Researcher: The target is a DUF1858 domain-containing protein from Planctomycetota.

Target sequence: MECDLDTSIPDWIIEHPETTGVFNELGLDASCGGKSLEYVAFQKGLEPEDVLAKLRRAIENDPSGNNDGSSS

Starting minibinder sequence: SIRKAKIKKILRQINREHMELEAAFAMPKTRAEGFKSMRDFLNNLDTENFSDDHRRIVDELKAAAEAGSDKSADIILDLMKTLFQELVQTLLN

Structure prediction before any mutation:
Amino acid sequence: MECDLDTSIPDWIIEHPETTGVFNELGLDASCGGKSLEYVAFQKGLEPEDVLAKLRRAIENDPSGNNDGSSS
Amino acid sequence: SIRKAKIKKILRQINREHMELEAAFAMPKTRAEGFKSMRDFLNNLDTENFSDDHRRIVDELKAAAEAGSDKSADIILDLMKTLFQELVQTLLN
Repeated sequence: MECDLDTSIPDWIIEHPETTGVFNELGLDASCGGKSLEYVAFQKGLEPEDVLAKLRRAIENDPSGNNDGSSS
Repeated sequence: SIRKAKIKKILRQINREHMELEAAFAMPKTRAEGFKSMRDFLNNLDTENFSDDHRRIVDELKAAAEAGSDKSADIILDLMKTLFQELVQTLLN
């Protein structure tokens, strides 16, 4: 599964555990819930596309946590 | 790995249960159903790959679900978040 702006934060973390640190740095709550990354970023006053780019960069830069970044 | 896949499955189960509990605990008329759901979830949870620290969190969840107070609801939601985060650390190791 490819994670995008419609993907919830818990699903981002499940598929890409290495993104946990990015969410902590941005102050985005990794609590369980069905809200999309876009919604949560918007509520925090963050640019959703900038958050997305940061997450995808963290995935690219972390070979140890690589789960292919997609559904296997 | 097979172990990581099992942990990811459990994380999805925790996420789904947490969402259901938030809804159940939001209303007095469904609060008792929330505590029962938590007890049933814990009884069916596969803890074979849990550390002692994870098992301690499970024990605290069981105690809170049996107590069934208003404090118990918040304790459960916080502990479920903690368990999720600790299991994610297992995937990072």

Modeller: All structures and binding effects here are predictions from computer-generated interfaces, not measurements.

Researcher: The first trial makes the replacements Ile10Thr/Arg56Ala in helices 1 and 3 of the binder. Neither original residue is in regular contact with the target. What happens?

Modeller: The predicted effect is neutral, so the starting design stays. Thr10 and Ala56 make no lasting contact either, which probably explains the indifference.

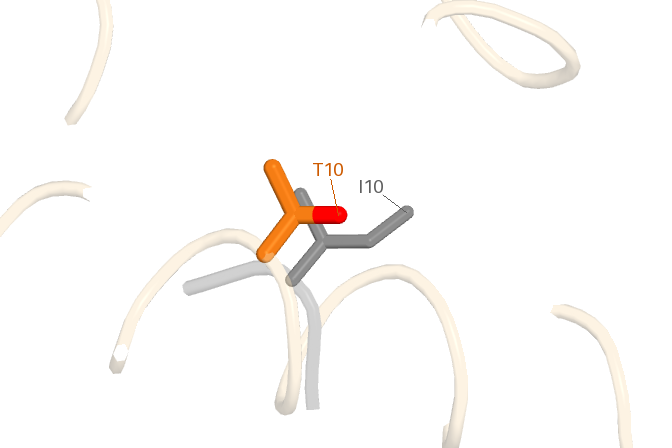
Ile10Thr is shown with the old side chain gray and the new one orange; target residues, blue in other close-ups, are too distant to appear. These views use one predicted model apiece and draw its polar contacts as dashes; the text follows the consensus of the predictions, so the two can differ.

Researcher: What about Asn15Gly/Val88Tyr? Asn15, in helix 1, rests against target Pro10 and hydrogen-bonds to the backbone of target Gly33. Val88, in helix 4, meets target Ile13.

Modeller: The modelled interface deteriorates sharply, and the binder can no longer be placed reliably. Glycine has no side chain to make the hydrogen bond, and tyrosine may be too bulky for the valine's space. Either could be responsible.

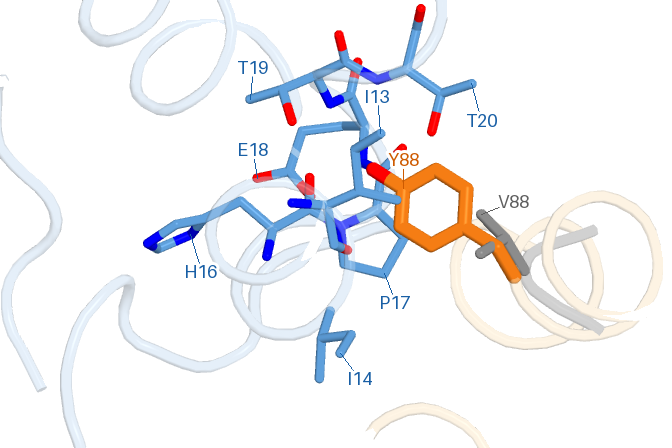
Val88Tyr, overlaid on the earlier design's pose, is shown near target residues including Ile13, Ile14, Pro17 and Thr20.

Researcher: And Val88Met alone, at that contact with target Ile13?

Modeller: The predicted effect is strongly negative, again with no dependable binding arrangement. Changing this position is therefore enough to upset the model. The site seems to suit a short, branched side chain, since even hydrophobic methionine is not tolerated.

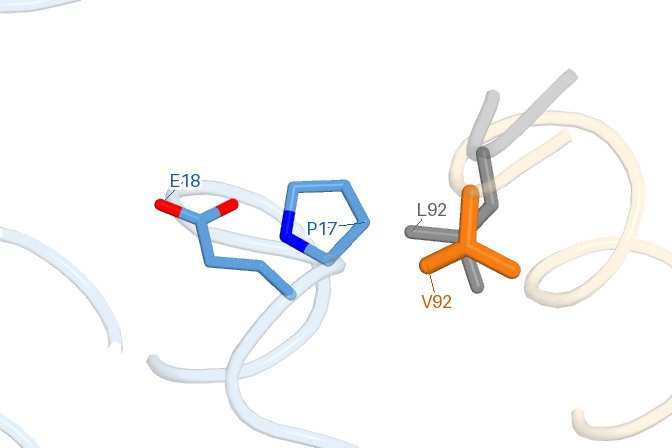
Leu92Val is shown beside target Pro17 and Glu18.

Researcher: That Val88Met trial is the fourth in order. What of the third, Glu22Val/Leu92Val, also made on the starting design? Glu22, in helix 1, grazes target Cys32, and Leu92, in helix 4, lies against target Pro17.

Modeller: The modelled interface is essentially unchanged, and neither replacement is kept. Val22 has no persistent contact, while Val92 still reaches target Pro17. A smaller aliphatic group apparently covers the proline ring adequately, whereas the longer one at binder position 88 is poorly accommodated.

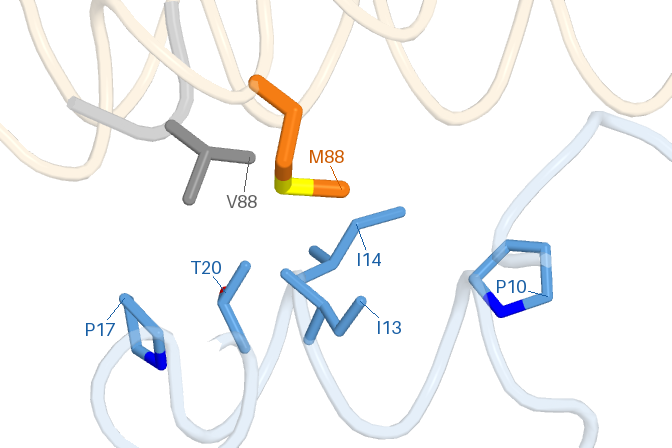
Val88Met is shown with target Pro10, Ile13, Ile14, Pro17 and Thr20.

Researcher: Next is Lys8Leu/Arg12Trp in helix 1. Both original residues lean on target Ile14, and Arg12 forms a salt bridge with target Glu15.

Modeller: The modelled interface deteriorates greatly. Leu8 keeps its contact and binder Val88 gains one with target Thr20, but Trp12 only brushes target Ile14 and cannot form the salt bridge. Losing that charge pair is a plausible cause, though the replacements are not separated.

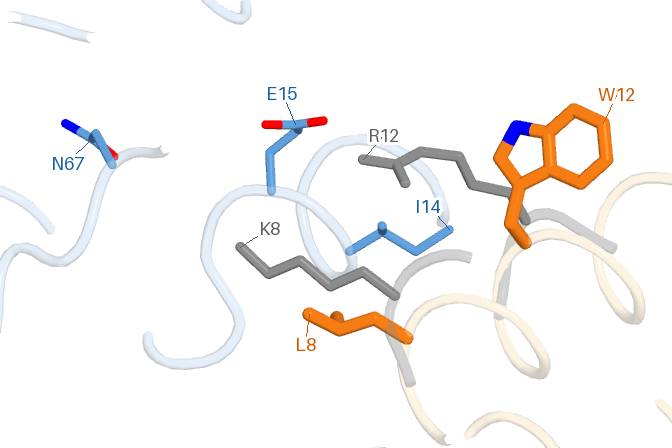
Lys8Leu/Arg12Trp is shown with target Ile14, Glu15 and Asn67.

Researcher: How does Met19Ile/Glu48Ser fare? Met19, in helix 1, covers target Gly33 and Gly34, while Glu48 sits in a loop with no regular target contact.

Modeller: The modelled interface improves, making this the best design so far. Ile19 covers the same glycines, and Ser48 stays off the interface. Glycines leave the target's backbone exposed, and the less flexible isoleucine may settle against it more readily, but the contacts alone do not explain the gain.

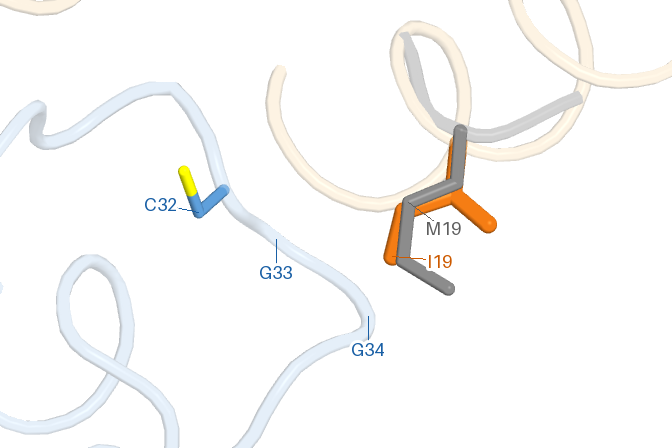
Met19Ile is shown against target Cys32, Gly33 and Gly34.

Researcher: In that design, Phe84 in helix 4 touches target Pro10, Ile13 and Ile14. What does Phe84Ala do?

Modeller: Its predicted effect is negative. Ala84 holds none of those contacts, and the binder shifts on the target. The aromatic ring probably fills a hydrophobic patch that a methyl group cannot span.

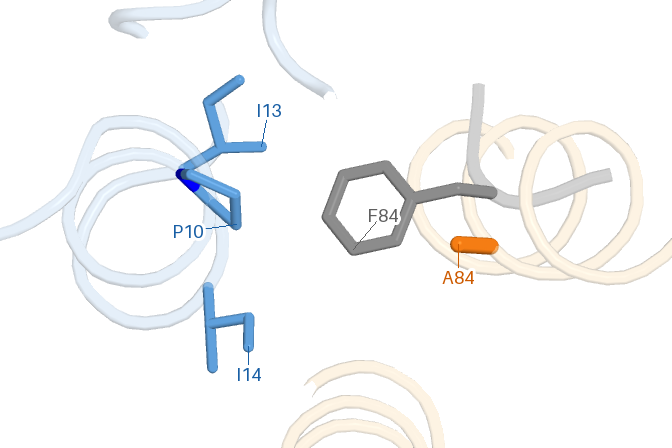
Phe84Ala is shown with target Pro10, Ile13 and Ile14.

Researcher: Leu91Val/Asn93Tyr changes the binder's C-terminal end. Leu91, in helix 4, sits against target Pro17, and Asn93 has no consistent partner on the target.

Modeller: Here the modelled interface deteriorates. Val91 still meets target Pro17, which binder Lys8 now also reaches, and Tyr93 finds no partner. The shorter valine might cover the proline less well, but the contacts give no clear cause.

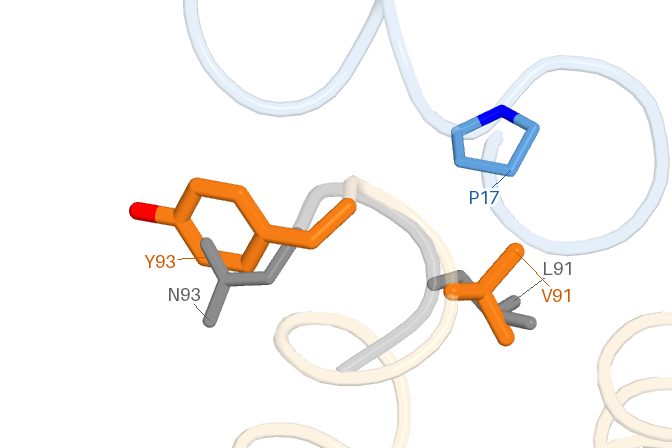
Leu91Val/Asn93Tyr is shown near target Pro17.

Researcher: What about Ile19Met/Gln89Glu? Ile19 lies across target Gly33 and Gly34, and Gln89, in helix 4, just skims target Thr20.

Modeller: The predicted effect is negative. Met19 retains only target Gly33, and Glu89 has no stable contact. This fits a preference for isoleucine at position 19, although both comparisons involve a second replacement.

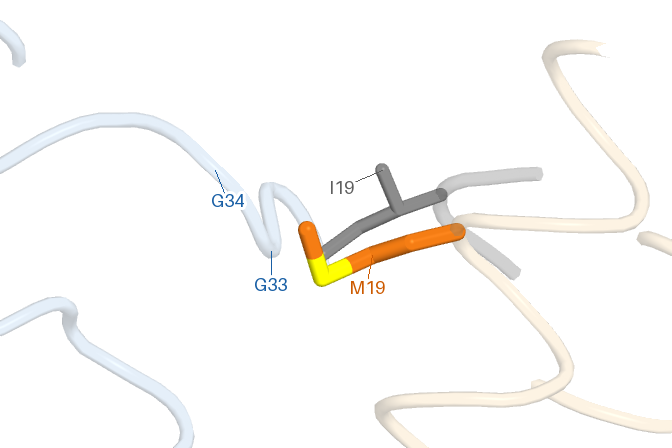
Ile19Met is shown beside target Gly33 and Gly34.

Researcher: His18, in helix 1, makes only glancing contact with target Ser31 in the best design so far. What follows from His18Phe?

Modeller: The predicted effect is positive, and the replacement is carried forward. Phe18 lies against target Cys32 and Gly33, while binder Phe84 and Gln85 both gain contact with target Ser31. The nonpolar ring probably suits the cysteine and neighbouring backbone better than polar histidine, helping this target loop settle against both helices.

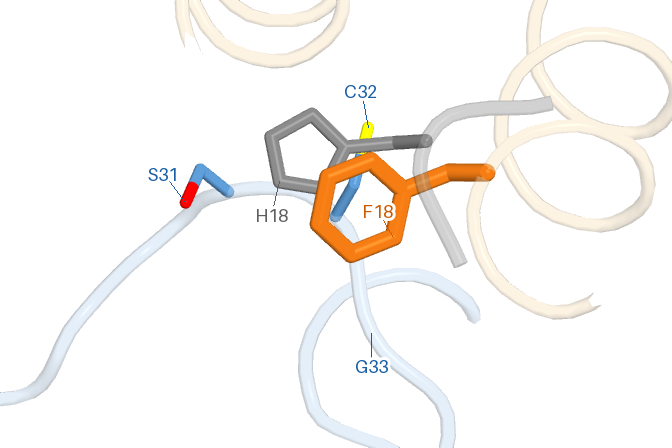
His18Phe is shown with target Ser31, Cys32 and Gly33.

Researcher: And Leu92His, where the leucine rests on target Pro17?

Modeller: The modelled interface deteriorates. His92 still touches the proline, but elsewhere binder Lys81 loses its salt bridge with target Asp29. A polar ring may seat helix 4 differently from leucine or valine.

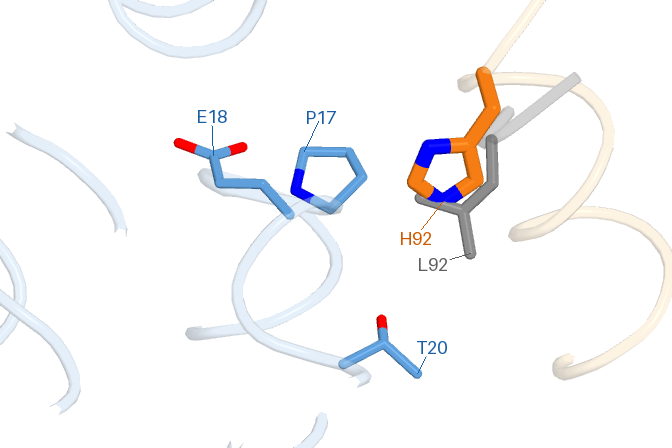
Leu92His is shown with target Pro17, Glu18 and Thr20.

Researcher: Next comes Lys8Ile/Asn15Ser. Lys8 lies along target Ile14 and hydrogen-bonds to its backbone. Asn15 touches target Pro10 and bonds to the backbone of target Gly33.

Modeller: There is a large negative predicted effect. Both hydrogen bonds vanish, with Ile8 merely grazing target Ile14 and Ser15 scarcely reaching target Pro10. Binder Phe18 loses target Gly33, and binder Phe84 and Gln85 lose target Ser31, although Phe84 picks up target Ile13 and Ala30. The shorter side chains probably cannot reach the backbone groups that hold the binder in register.

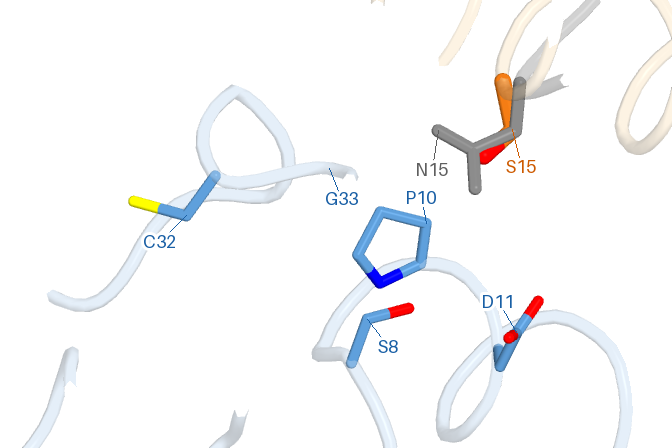
Asn15Ser is shown with target Ser8, Pro10, Asp11, Cys32 and Gly33.

Researcher: What does Ile14Leu/Gln85Val do? The binder's own Ile14, in helix 1, lightly touches target Cys32, and Gln85, in helix 4, meets target Ser31.

Modeller: The modelled interface improves, and both replacements join the best design so far. Leu14 still only brushes target Cys32, and Val85 keeps the contact with target Ser31. With the partners unchanged, the cause is unclear, and neither replacement can take the credit alone.

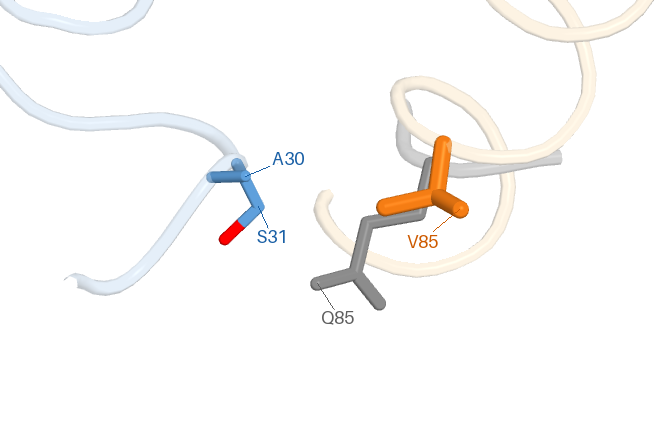
Gln85Val is shown next to target Ala30 and Ser31.

Researcher: How about Ser1Gln/Leu14Met? Ser1, at the binder's N-terminus, contacts target Ser71, and Leu14 has that light touch on target Cys32.

Modeller: The modelled interface deteriorates markedly. Neither new residue holds a contact. Binder Lys8 also loses its hydrogen bond to target Ile14, and binder Leu91 leaves target Pro17. This suggests that one or both longer side chains disturb the wider fit.

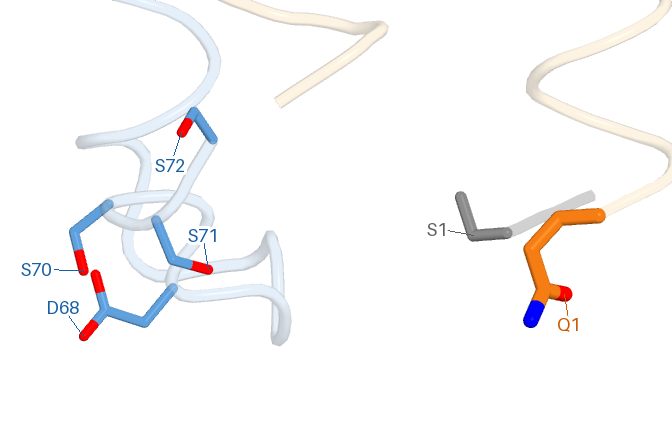
Ser1Gln is shown with target Asp68, Ser70, Ser71 and Ser72.

Researcher: Lys29 is in a binder loop, without sustained target contact. What is the effect of Lys29Gly?

Modeller: The predicted effect is negligible, so the lysine stays. Gly29 does not engage the target either, and the loop seems to tolerate the extra flexibility.

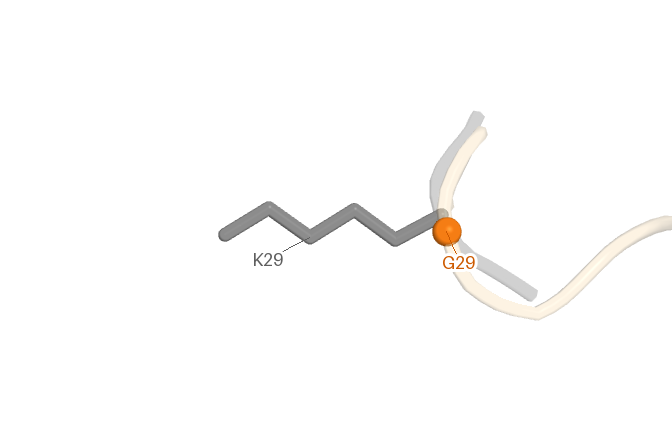
Lys29Gly is shown with no target residue near enough to draw.

Researcher: And Ala5Lys/Leu92Tyr? Ala5, in helix 1, is in marginal contact with target Asp68, and Leu92 sits on target Pro17.

Modeller: The predicted effect is strongly negative. Lys5 has no lasting contact, yet Tyr92 stays against target Pro17 and hydrogen-bonds to its backbone and to target Thr20. These contacts do not explain the decline. A polar ring may be awkward here, as with histidine, or Lys5 may be responsible. Extra hydrogen bonds do not guarantee better predicted binding.

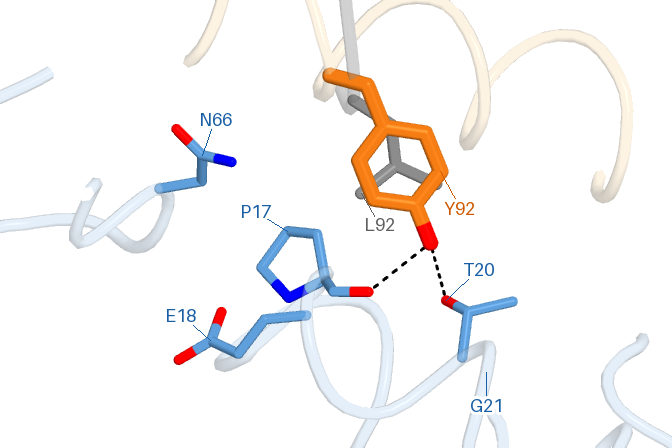
Leu92Tyr is shown with target Pro17, Glu18, Thr20, Gly21 and Asn66.

Researcher: What happens with Asn15Trp/Leu91Val? Asn15 links target Pro10 and the backbone of target Gly33, while Leu91 leans on target Pro17.

Modeller: The modelled interface deteriorates severely, leaving no trustworthy placement of the binder. Tryptophan is probably too large for the asparagine's site. Every replacement of Asn15 accompanies a large decline, but each comes with another change, and Leu91Val also appears in an earlier unfavourable pair.

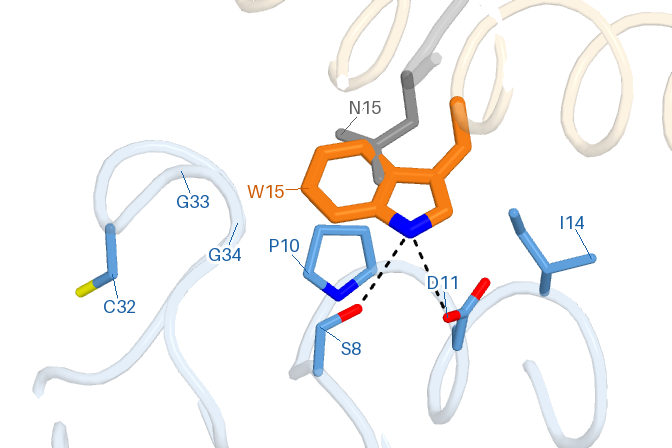
Asn15Trp is shown among target residues including Pro10, Ile14, Cys32 and Gly33.

Researcher: Lys81, in helix 4, forms a salt bridge with target Asp29 and touches target Ser31. What about Lys81Gln?

Modeller: The predicted effect is negative, and large. Gln81 keeps the contact with target Ser31 but, being uncharged, loses the salt bridge. As this is the only replacement, the charge pair is the likely reason.

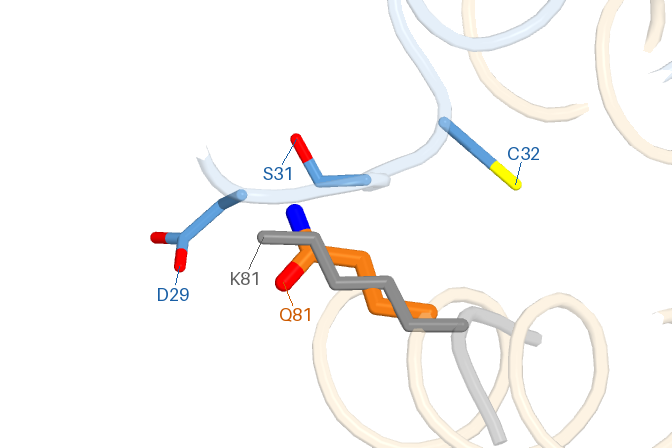
Lys81Gln is shown with target Asp29, Ser31 and Cys32.

Researcher: Which design is best overall?

Modeller: It carries Ile14Leu/His18Phe/Met19Ile/Glu48Ser/Gln85Val. Its modelled interface is greatly improved over the start and is predicted with confidence.

Final sequence: SIRKAKIKKILRQLNREFIELEAAFAMPKTRAEGFKSMRDFLNNLDTSNFSDDHRRIVDELKAAAEAGSDKSADIILDLMKTLFVELVQTLLN

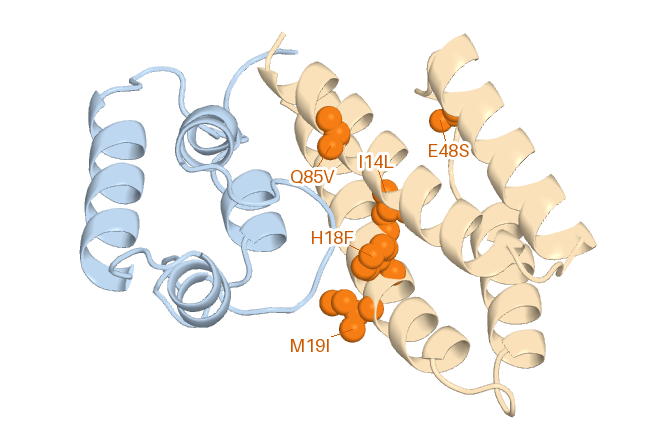
The final complex is shown with the target pale blue, the binder pale orange and the side chains that differ from the start as orange spheres.

Researcher: So what does this target want from a binder?

Modeller: The predictions favour two helices that lay nonpolar side chains over two neighbouring target surfaces. On the target's helical surface, binder Leu11 meets target Ile14, the large ring of binder Phe84 spans target Pro10 and Ile14, and compact binder Val88 fits target Ile13. Binder Leu91 and Leu92 cover target Pro17, with valine apparently acceptable at 92. Along the target loop from Ser31 to Gly34, the favoured binder residues are aromatic Phe18 and, less certainly, branched Ile19 and Val85.

Polar contacts appear to position this packing. The predictions favour positive charges at binder Lys81 and probably Arg12, facing target Asp29 and Glu15 respectively. They also favour keeping binder Lys8 and Asn15, which hydrogen-bond to the target backbone at Ile14 and Gly33.

On the binder, they argue against neutralizing position 81, shrinking 84, enlarging 88, putting polar rings at 92 or giving up those backbone hydrogen bonds. Replacements made solely away from the interface bring little predicted change.